The target was a DUF4333 domain-containing protein from Agromyces sp. Root81, possibly a single domain of the full protein. Its binding site brought together a helical stretch, several strands and adjoining loops, and the binder was a nanobody of 123 residues. The structures and binding effects described here were inferred by computation, not observed in experiments.

Target sequence: MLGCTLGLFGCASGQSVPTATGAAVAAVVADTVELQVDIRPSVDCGDERVGITDGTVVDCTVTDPTDELSYDARVRIINPDGGDRYSVSLDVANDPKH

Starting nanobody: QVQLQESGGGLVQPGGSLRLSCAASGDFQGLNIVGWYRQAPGHQRELVAVKILFRSPEYTESVKGRFTISRDNARKMVYLQMNSLKPEDTAVYYCNARKLFLIGSRPEEYDYWGQGTQVTVSS

This is the structural model for those sequences.
Amino acid sequence: MLGCTLGLFGCASGQSVPTATGAAVAAVVADTVELQVDIRPSVDCGDERVGITDGTVVDCTVTDPTDELSYDARVRIINPDGGDRYSVSLDVANDPKH
Amino acid sequence: QVQLQESGGGLVQPGGSLRLSCAASGDFQGLNIVGWYRQAPGHQRELVAVKILFRSPEYTESVKGRFTISRDNARKMVYLQMNSLKPEDTAVYYCNARKLFLIGSRPEEYDYWGQGTQVTVSS
């Protein structure tokens, strides 16, 4: 929280939106896929941090460990709690990328 | 929203073959589970074949080696090749497609069924 210098104006809270690393998002994606299909893929969501806000889209690559084919995945952050917890909705491509 | 329509059913003699087709209209993207079910008179609907993303196709025991599920995503088609048909394969066959990774969605937004196509195997 940033300090407040004047009583005539409210202090703005300077707290930034919580963020997650691409690695953290990738782990959540891998967990989600494994829960649904009993196979844990390799997931790459890039290196950049993303805001943990409802509807944030992260583009990831999901790699099937059995044949090493990769799929584009659109990841959407949902139900953030205001901290570092959230769920994801996934849209995994039907066809692998080349 | 996705609509599924089966075709290719009919009357066939034992030992014959049929290929069932399932045409999808609407948004086929993300339908990572496709399957075929069947229902014979007096029986509950049963799984015949299913293909789940990342998994090999799975079949009920009575059709293994005779039936093959496949899909053509460019044409929005799901297929069931049925070989060496037997009288016990007589049923209405239903196409099913599901979105795999939706959280909090209502069933009508992720689980779609066709109207069914009759397959009759008799001499």

Residues are numbered sequentially along each chain, not by an antibody scheme. In the starting model, the nanobody's CDR1 made hydrogen bonds to target D91, V92 and N94, and its framework residue N73 bonded to target D95. CDR2 lay against target V33, V37, V62, D64, Y71 and V92, while CDR3 met target V33, Q36, V37, I78, L90 and V92. This design was the initial reference, and each mutant was built from and compared with the reference, meaning the best design up to that point.

The first mutant combined F54R and R55I in CDR2 with L100S in CDR3. Judged against the reference, its predicted hold on the target was far looser, and no reliable complex emerged. Binder F54 had rested against target V33, V62, D64 and Y71, R55 had bonded to the backbone of target V37, and L100 had touched target Q36 and V37. Putting charged or polar groups on largely nonpolar surfaces was a plausible cost, but the three effects could not be separated.

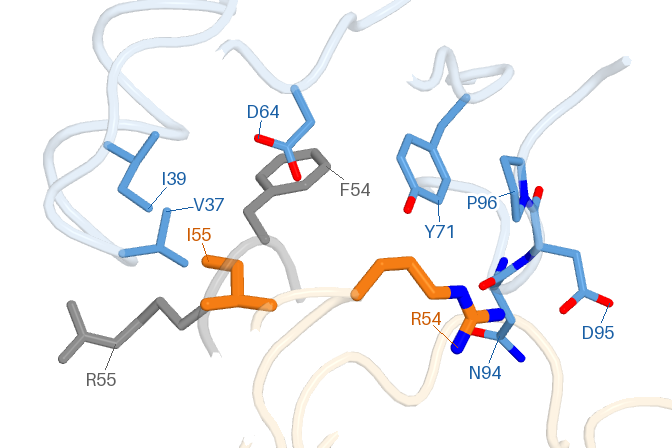
F54R and R55I overlaid on the earlier pose near target V37, D64 and Y71, with old side chains gray, new ones orange and target residues blue. Each close-up shows one of several predicted models, with close polar atoms joined by dashes; some don't hold up in repeat predictions, and the text doesn't count them.

N32V in CDR1 with F101I in CDR3 conferred greatly diminished binding in the prediction, leaving the nanobody without a dependable placement. Binder N32 had hydrogen bonded to target N94 and the backbone of V92, which a valine side chain cannot do. Binder F101 had spanned target V33, Q36, L90 and V92, a patch that the smaller isoleucine might cover poorly.

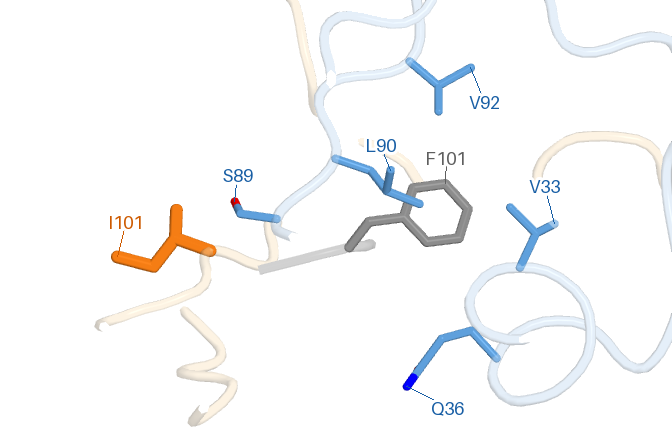
F101I overlaid on the earlier pose, with target V33, Q36, L90 and V92.

Once G30N, F54L and I103M were introduced, the modelled interaction weakened. Binder position 30 lost its backbone bond to target N94, as did F28, although Q29 gained one. Leucine at 54 kept target D64 and Y71 but exchanged V33 and V62 for V37. Methionine at 103 only grazed target I78, where isoleucine had sat firmly. A new salt bridge between binder K99 and target D91 apparently did not make up for these losses.

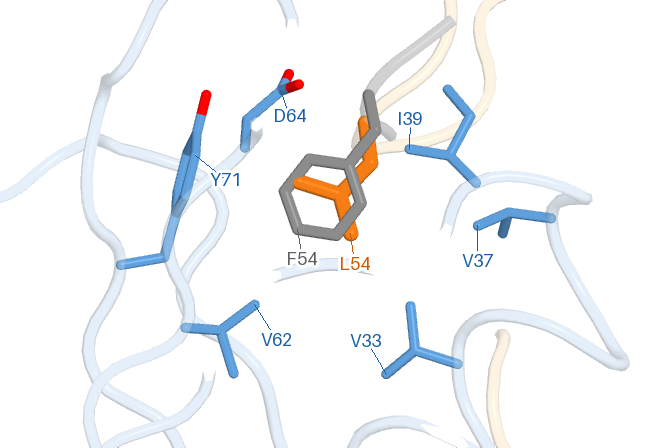
F54L beside target V33, V37, V62, D64 and Y71.

In silico, Q29F, F54L and L100V together lowered affinity sharply. Phenylalanine at 29 leaned on target D91 and A93 but could not keep the glutamine's hydrogen bond to D91. Leucine at 54 lost target V33, V62 and Y71, and the shorter valine at 100 merely brushed target Q36. The salt bridge from binder K99 appeared again, suggesting that an extra charge pair was poor compensation for thinner packing.

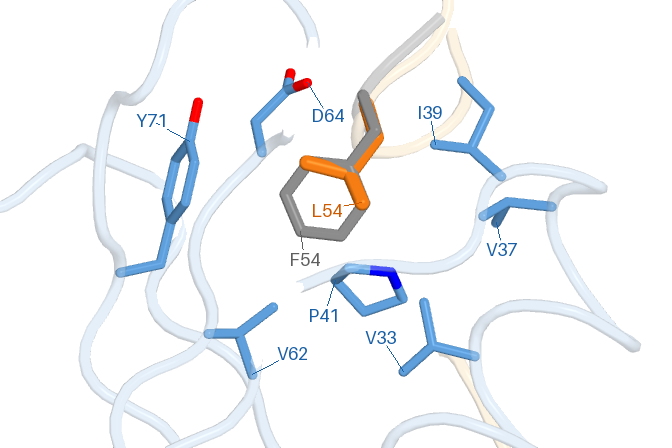
F54L with target V37, V62, D64 and Y71.

With L31A and N32Q, both in CDR1, the binder was predicted to bind far less avidly, and its position on the target became uncertain. Binder L31 had made only glancing contact with target N94, so suspicion fell more on position 32. Glutamine keeps asparagine's amide but holds it one carbon farther out, which may have spoiled the bonds to target V92 and N94.

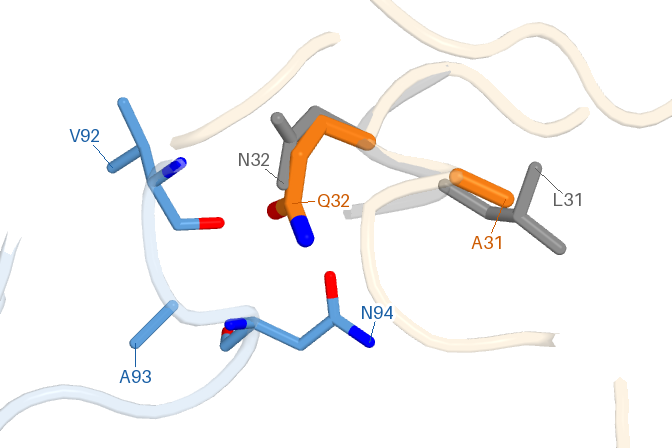
L31A and N32Q overlaid on the earlier pose, beside target V92, A93 and N94.

The mutant carrying R55M and L102M had a looser computed hold than the reference. Methionine at 55 touched target V37 and I39 but gave up arginine's hydrogen bond to the V37 backbone. Methionine at 102 settled against target T32, V88, S89 and L90, where leucine had made little contact. Meanwhile, binder L100 left target V37, and F101 lost its backbone bond to target L90. The added packing may have come at the neighbors' expense.

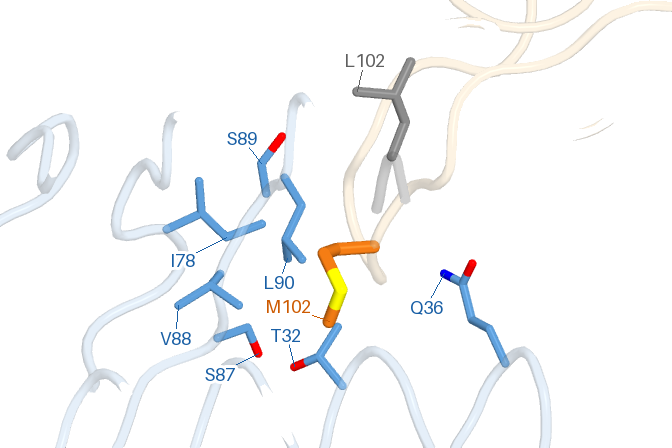
L102M among target T32, V88, S89 and L90.

L53I and P57T, both in CDR2, conferred improved binding in the model, and this mutant became the reference. Isoleucine at 53 kept target Y71 but lost V92, and position 57 had no lasting target contact before or after. In CDR3, the backbones of binder F101 and I103 gained hydrogen bonds to target S89, while L100 lost target V37. Replacing proline may have let the binder settle differently, but contacts at the mutated positions did not explain the gain.

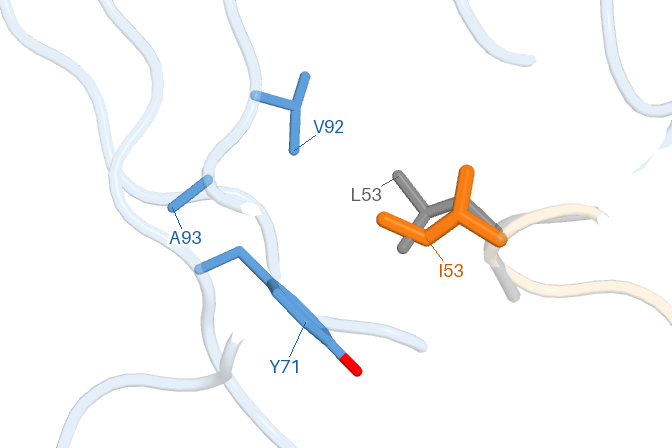
L53I beside target Y71, V92 and A93.

Once L31K and F101L were introduced, the predicted interaction weakened. Position 31 bonded to target N94 through its backbone, and lysine preserved that bond. Leucine at 101, however, lost the ring's contacts with target V33, L90 and V92, along with the backbone bonds to S89 and L90, and made only a backbone bond to target Q36. Binder I103 also left target I78. Being hydrophobic did not seem sufficient at 101.

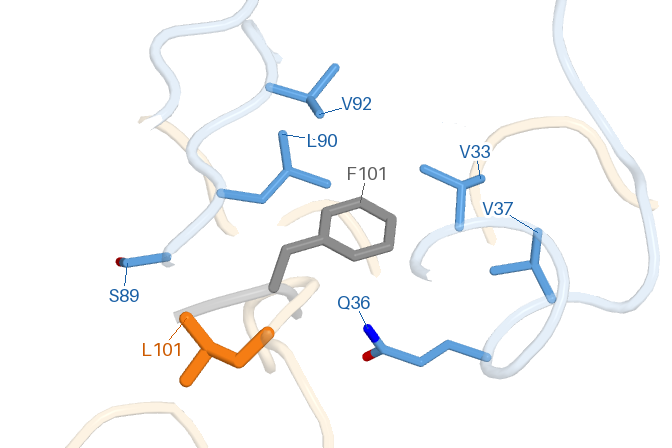
F101L with target V33, Q36, S89, L90 and V92.

In silico, I53L, L102A and I103A raised affinity, and the mutant took over as the reference, with P57T retained. Restoring leucine at 53 recovered target V92, while binder F54 also reached V92 and L100 regained target V37. Alanine at 102 gave up only faint contacts. Alanine at 103 lost target I78 but kept its backbone bond to S89. Trimming CDR3 may have let the central hydrophobic residues seat better, outweighing the backbone bonds lost by binder L31 and F101, although no mutation was tested alone.

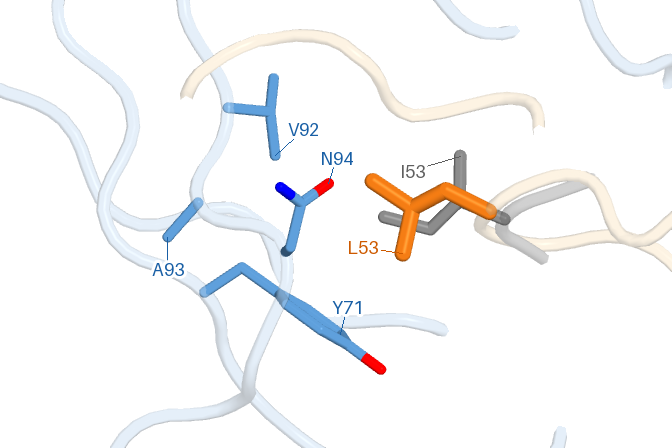
I53L with target Y71, V92, A93 and N94.

With F28W, L53F and G104E, the binder was expected to bind much less avidly. Tryptophan at 28 kept the backbone bond to target N94. Phenylalanine at 53 kept target Y71 and V92 and added a backbone bond to Y71, and glutamate at 104 bonded to target N79. Yet binder F54 lost target V92, R55 lost V37, and N73 no longer lay against N94. The larger side chains may have unsettled existing packing, though the contacts hardly explained so large a drop.

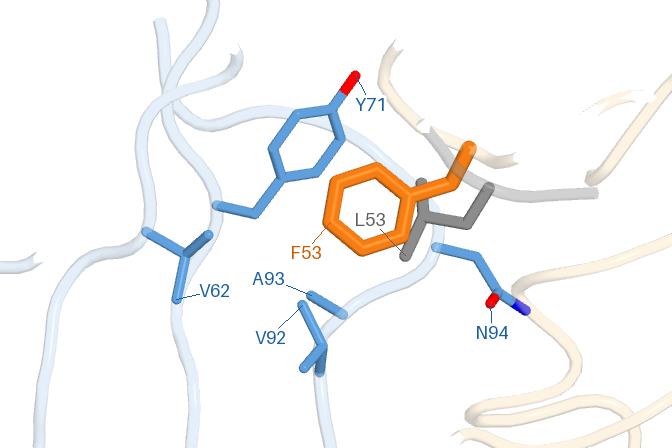
L53F near target V62, Y71, V92 and N94.

Judged against the reference, the mutant with L53F and A103G had a far looser predicted hold. Both positions kept their contacts, but binder F54 again lost target V92, and F101 lost target Q36. New hydrogen bonds from CDR1 did not rescue it. A ring at 53 might have crowded its neighbor, and glycine might have made CDR3 too flexible, but the size of the loss remained unexplained.

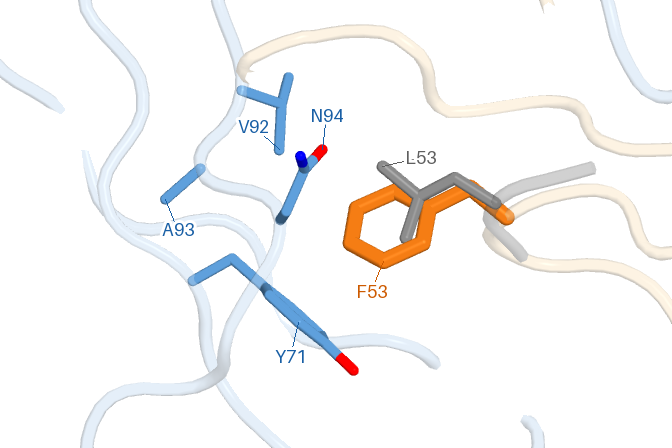
L53F beside target Y71, V92 and A93.

L100I with F101I conferred greatly diminished binding in the calculation. Position 100 moved from target V37 to Q36, and position 101 traded its whole hydrophobic patch for a backbone bond to Q36. Binder F54 also lost target V37 and V92, and A103 lost its bond to target S89. Isoleucine branches close to the backbone and probably could not reproduce the reach of either original residue.

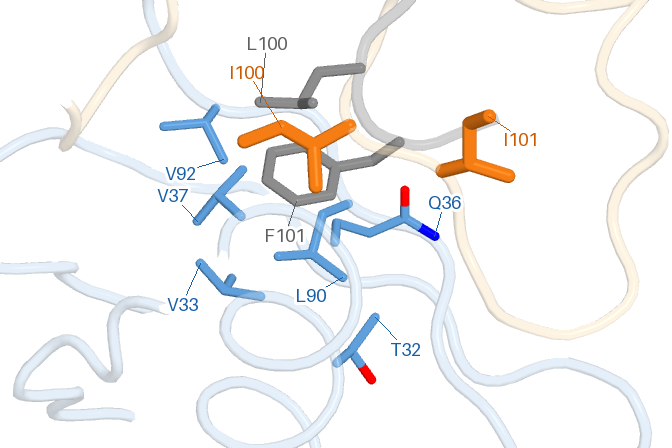
L100I and F101I with target V33, Q36, V37, L90 and V92.

Once N32D and F101L were introduced, the modelled interaction weakened severely, and no trustworthy arrangement was found. Aspartate resembles asparagine in shape, but it is charged and normally cannot donate a hydrogen bond, so it may have failed against target V92 and N94. The mutant also lacked the ring at 101 that had covered target V33, L90 and V92, so either change could have been responsible.

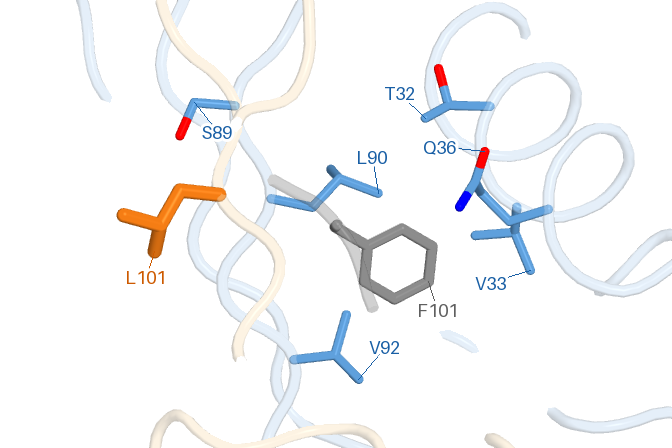
F101L overlaid on the earlier pose, with target V33, Q36, L90 and V92.

In silico, F54L with L100I lowered affinity substantially. The binder shifted on the target, and leucine at 54 touched only target P96, abandoning the surface formed by V33, V37, V62, D64, Y71 and V92. Isoleucine at 100 lost target V37 and made only slight contacts nearby, while binder L53, R55 and F101 each lost packing. The broad ring at 54 may have helped hold the whole interface in place.

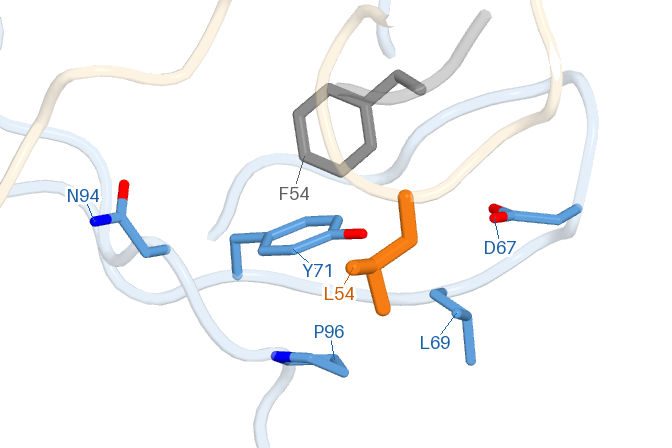
F54L, with the old binder overlaid on the new pose, near target Y71, N94 and P96.

With L53I, F54Y and F101L, the binder was predicted to bind far less avidly. Its placement changed here too. Tyrosine at 54 kept target V33, V62, D64 and Y71 but lost V37 and V92, and isoleucine at 53 also lost V92. Leucine at 101 retained only target Q36. Because L53I had earlier been part of an improvement, the changes at 54 and 101 were the likelier causes.

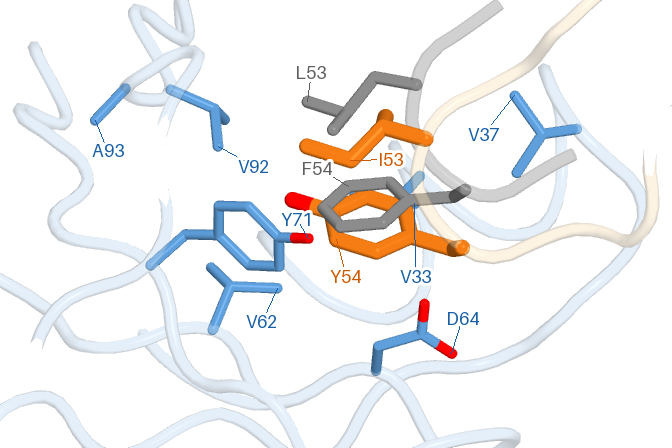
L53I and F54Y with target V33, V62, D64, Y71 and V92.

The mutant bearing Q29F, F101L and A103W had a much looser computed hold than the reference. In a shifted complex, phenylalanine at 29 lay against target D91, V92 and A93 without the former hydrogen bond. Leucine at 101 scarcely reached the target, and tryptophan at 103 met target L35 instead of bonding to S89. Binder F54 and L100 both lost target V37, suggesting that bulk at the edges could not replace packing at the center.

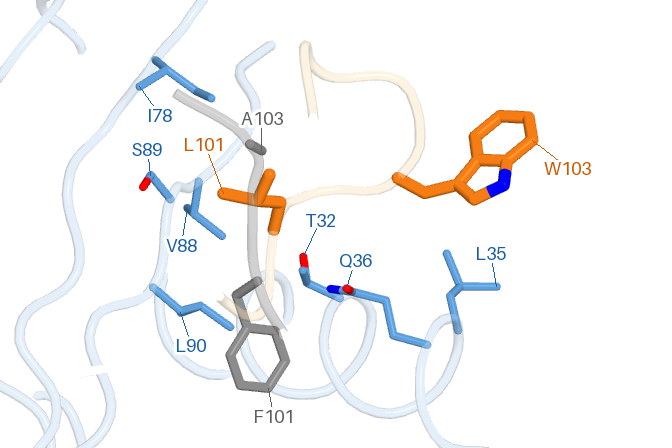
F101L and A103W near target T32, L35, Q36 and S89.

L100F with F101L conferred sharply diminished binding in the prediction. The pair effectively moved the ring back one position. Phenylalanine at 100 covered target Q36, V37, L90 and V92, while leucine at 101 made only a backbone bond to Q36. However, binder F54 lost target V37 and V92, and Q29 lost its bond to target D91. The relocated ring may have competed with binder F54 for the same surface.

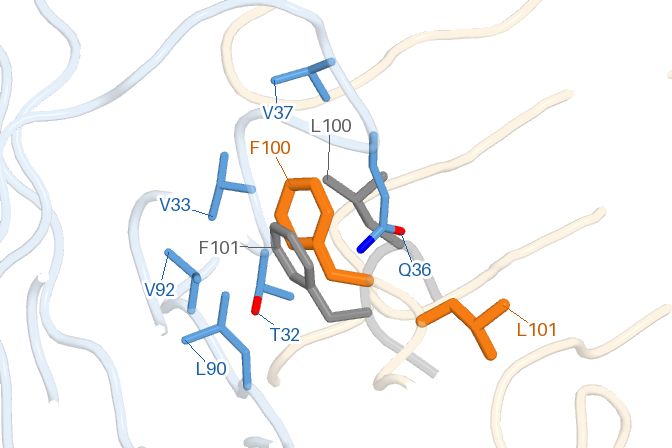
L100F and F101L with target V33, Q36, V37, L90 and V92.

Once L100A, F101N and A103P were introduced, the predicted interaction weakened greatly, and the complex could not be modelled with confidence. Alanine and asparagine removed the hydrophobic bulk that had met target V33, V37, L90 and V92. Proline, which lacks a backbone amide hydrogen, might also have disrupted the bond from position 103 to target S89.

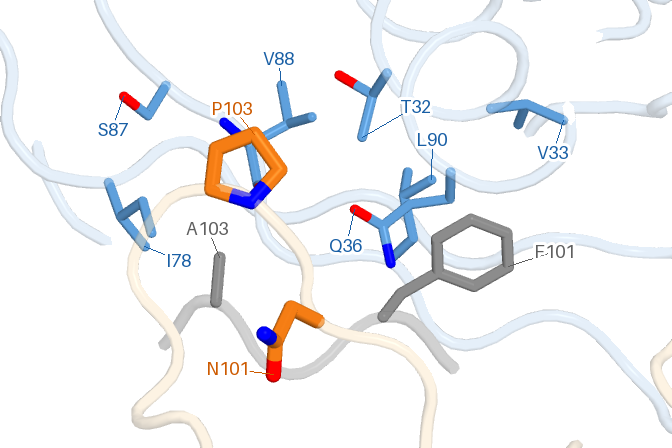
F101N and A103P overlaid on the earlier pose, with target V33, Q36, V88 and L90.

The best design overall was therefore the mutant made with I53L, L102A and I103A. Since leucine had returned at 53, it differed from the starting nanobody only by P57T, L102A and I103A. It was predicted to bind far better than the start, with a confidently modelled interface.

Final nanobody: QVQLQESGGGLVQPGGSLRLSCAASGDFQGLNIVGWYRQAPGHQRELVAVKILFRSTEYTESVKGRFTISRDNARKMVYLQMNSLKPEDTAVYYCNARKLFAAGSRPEEYDYWGQGTQVTVSS

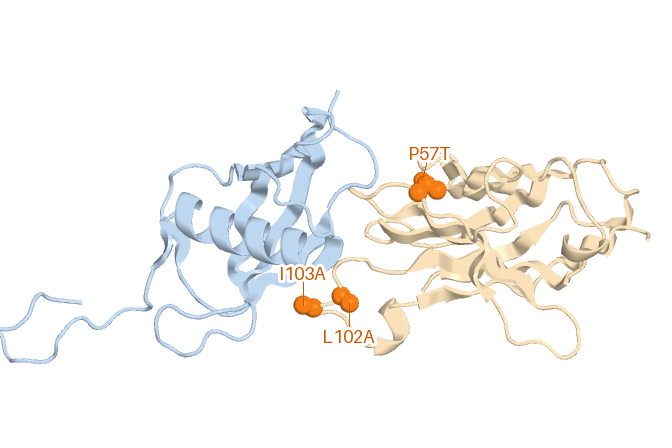
The whole final complex, with the target pale blue, the binder pale orange and side chains that differ from the start shown as orange spheres.

The predictions favored a binder with two phenylalanines at the heart of the interface: F54 against target V33, V37, V62, D64, Y71 and V92, and F101 against target V33, Q36, L90 and V92. Leucines at binder positions 53 and 100 flanked them, meeting target Y71 and V92, and V37, respectively, while R55 also lay against target V37. On the polar side, the models favored N32 bonding to target V92 and N94, supported by Q29 to target D91, the F28 backbone to target N94, and N73 to target D95. Threonine at 57 and alanines at 102 and 103 accompanied the gains, with the backbone of 103 bonding to target S89.

The predictions disfavored every mutant that replaced binder N32, F54, L100 or F101, even conservatively, as well as those with a ring at 29 or 53, or with glycine, proline or tryptophan at 103. Because mutations always came in groups, these preferences were inferences from recurring patterns. Overall, the models favored keeping the two rings seated and the hydrogen bonds of binder N32 intact over adding contacts at the margins.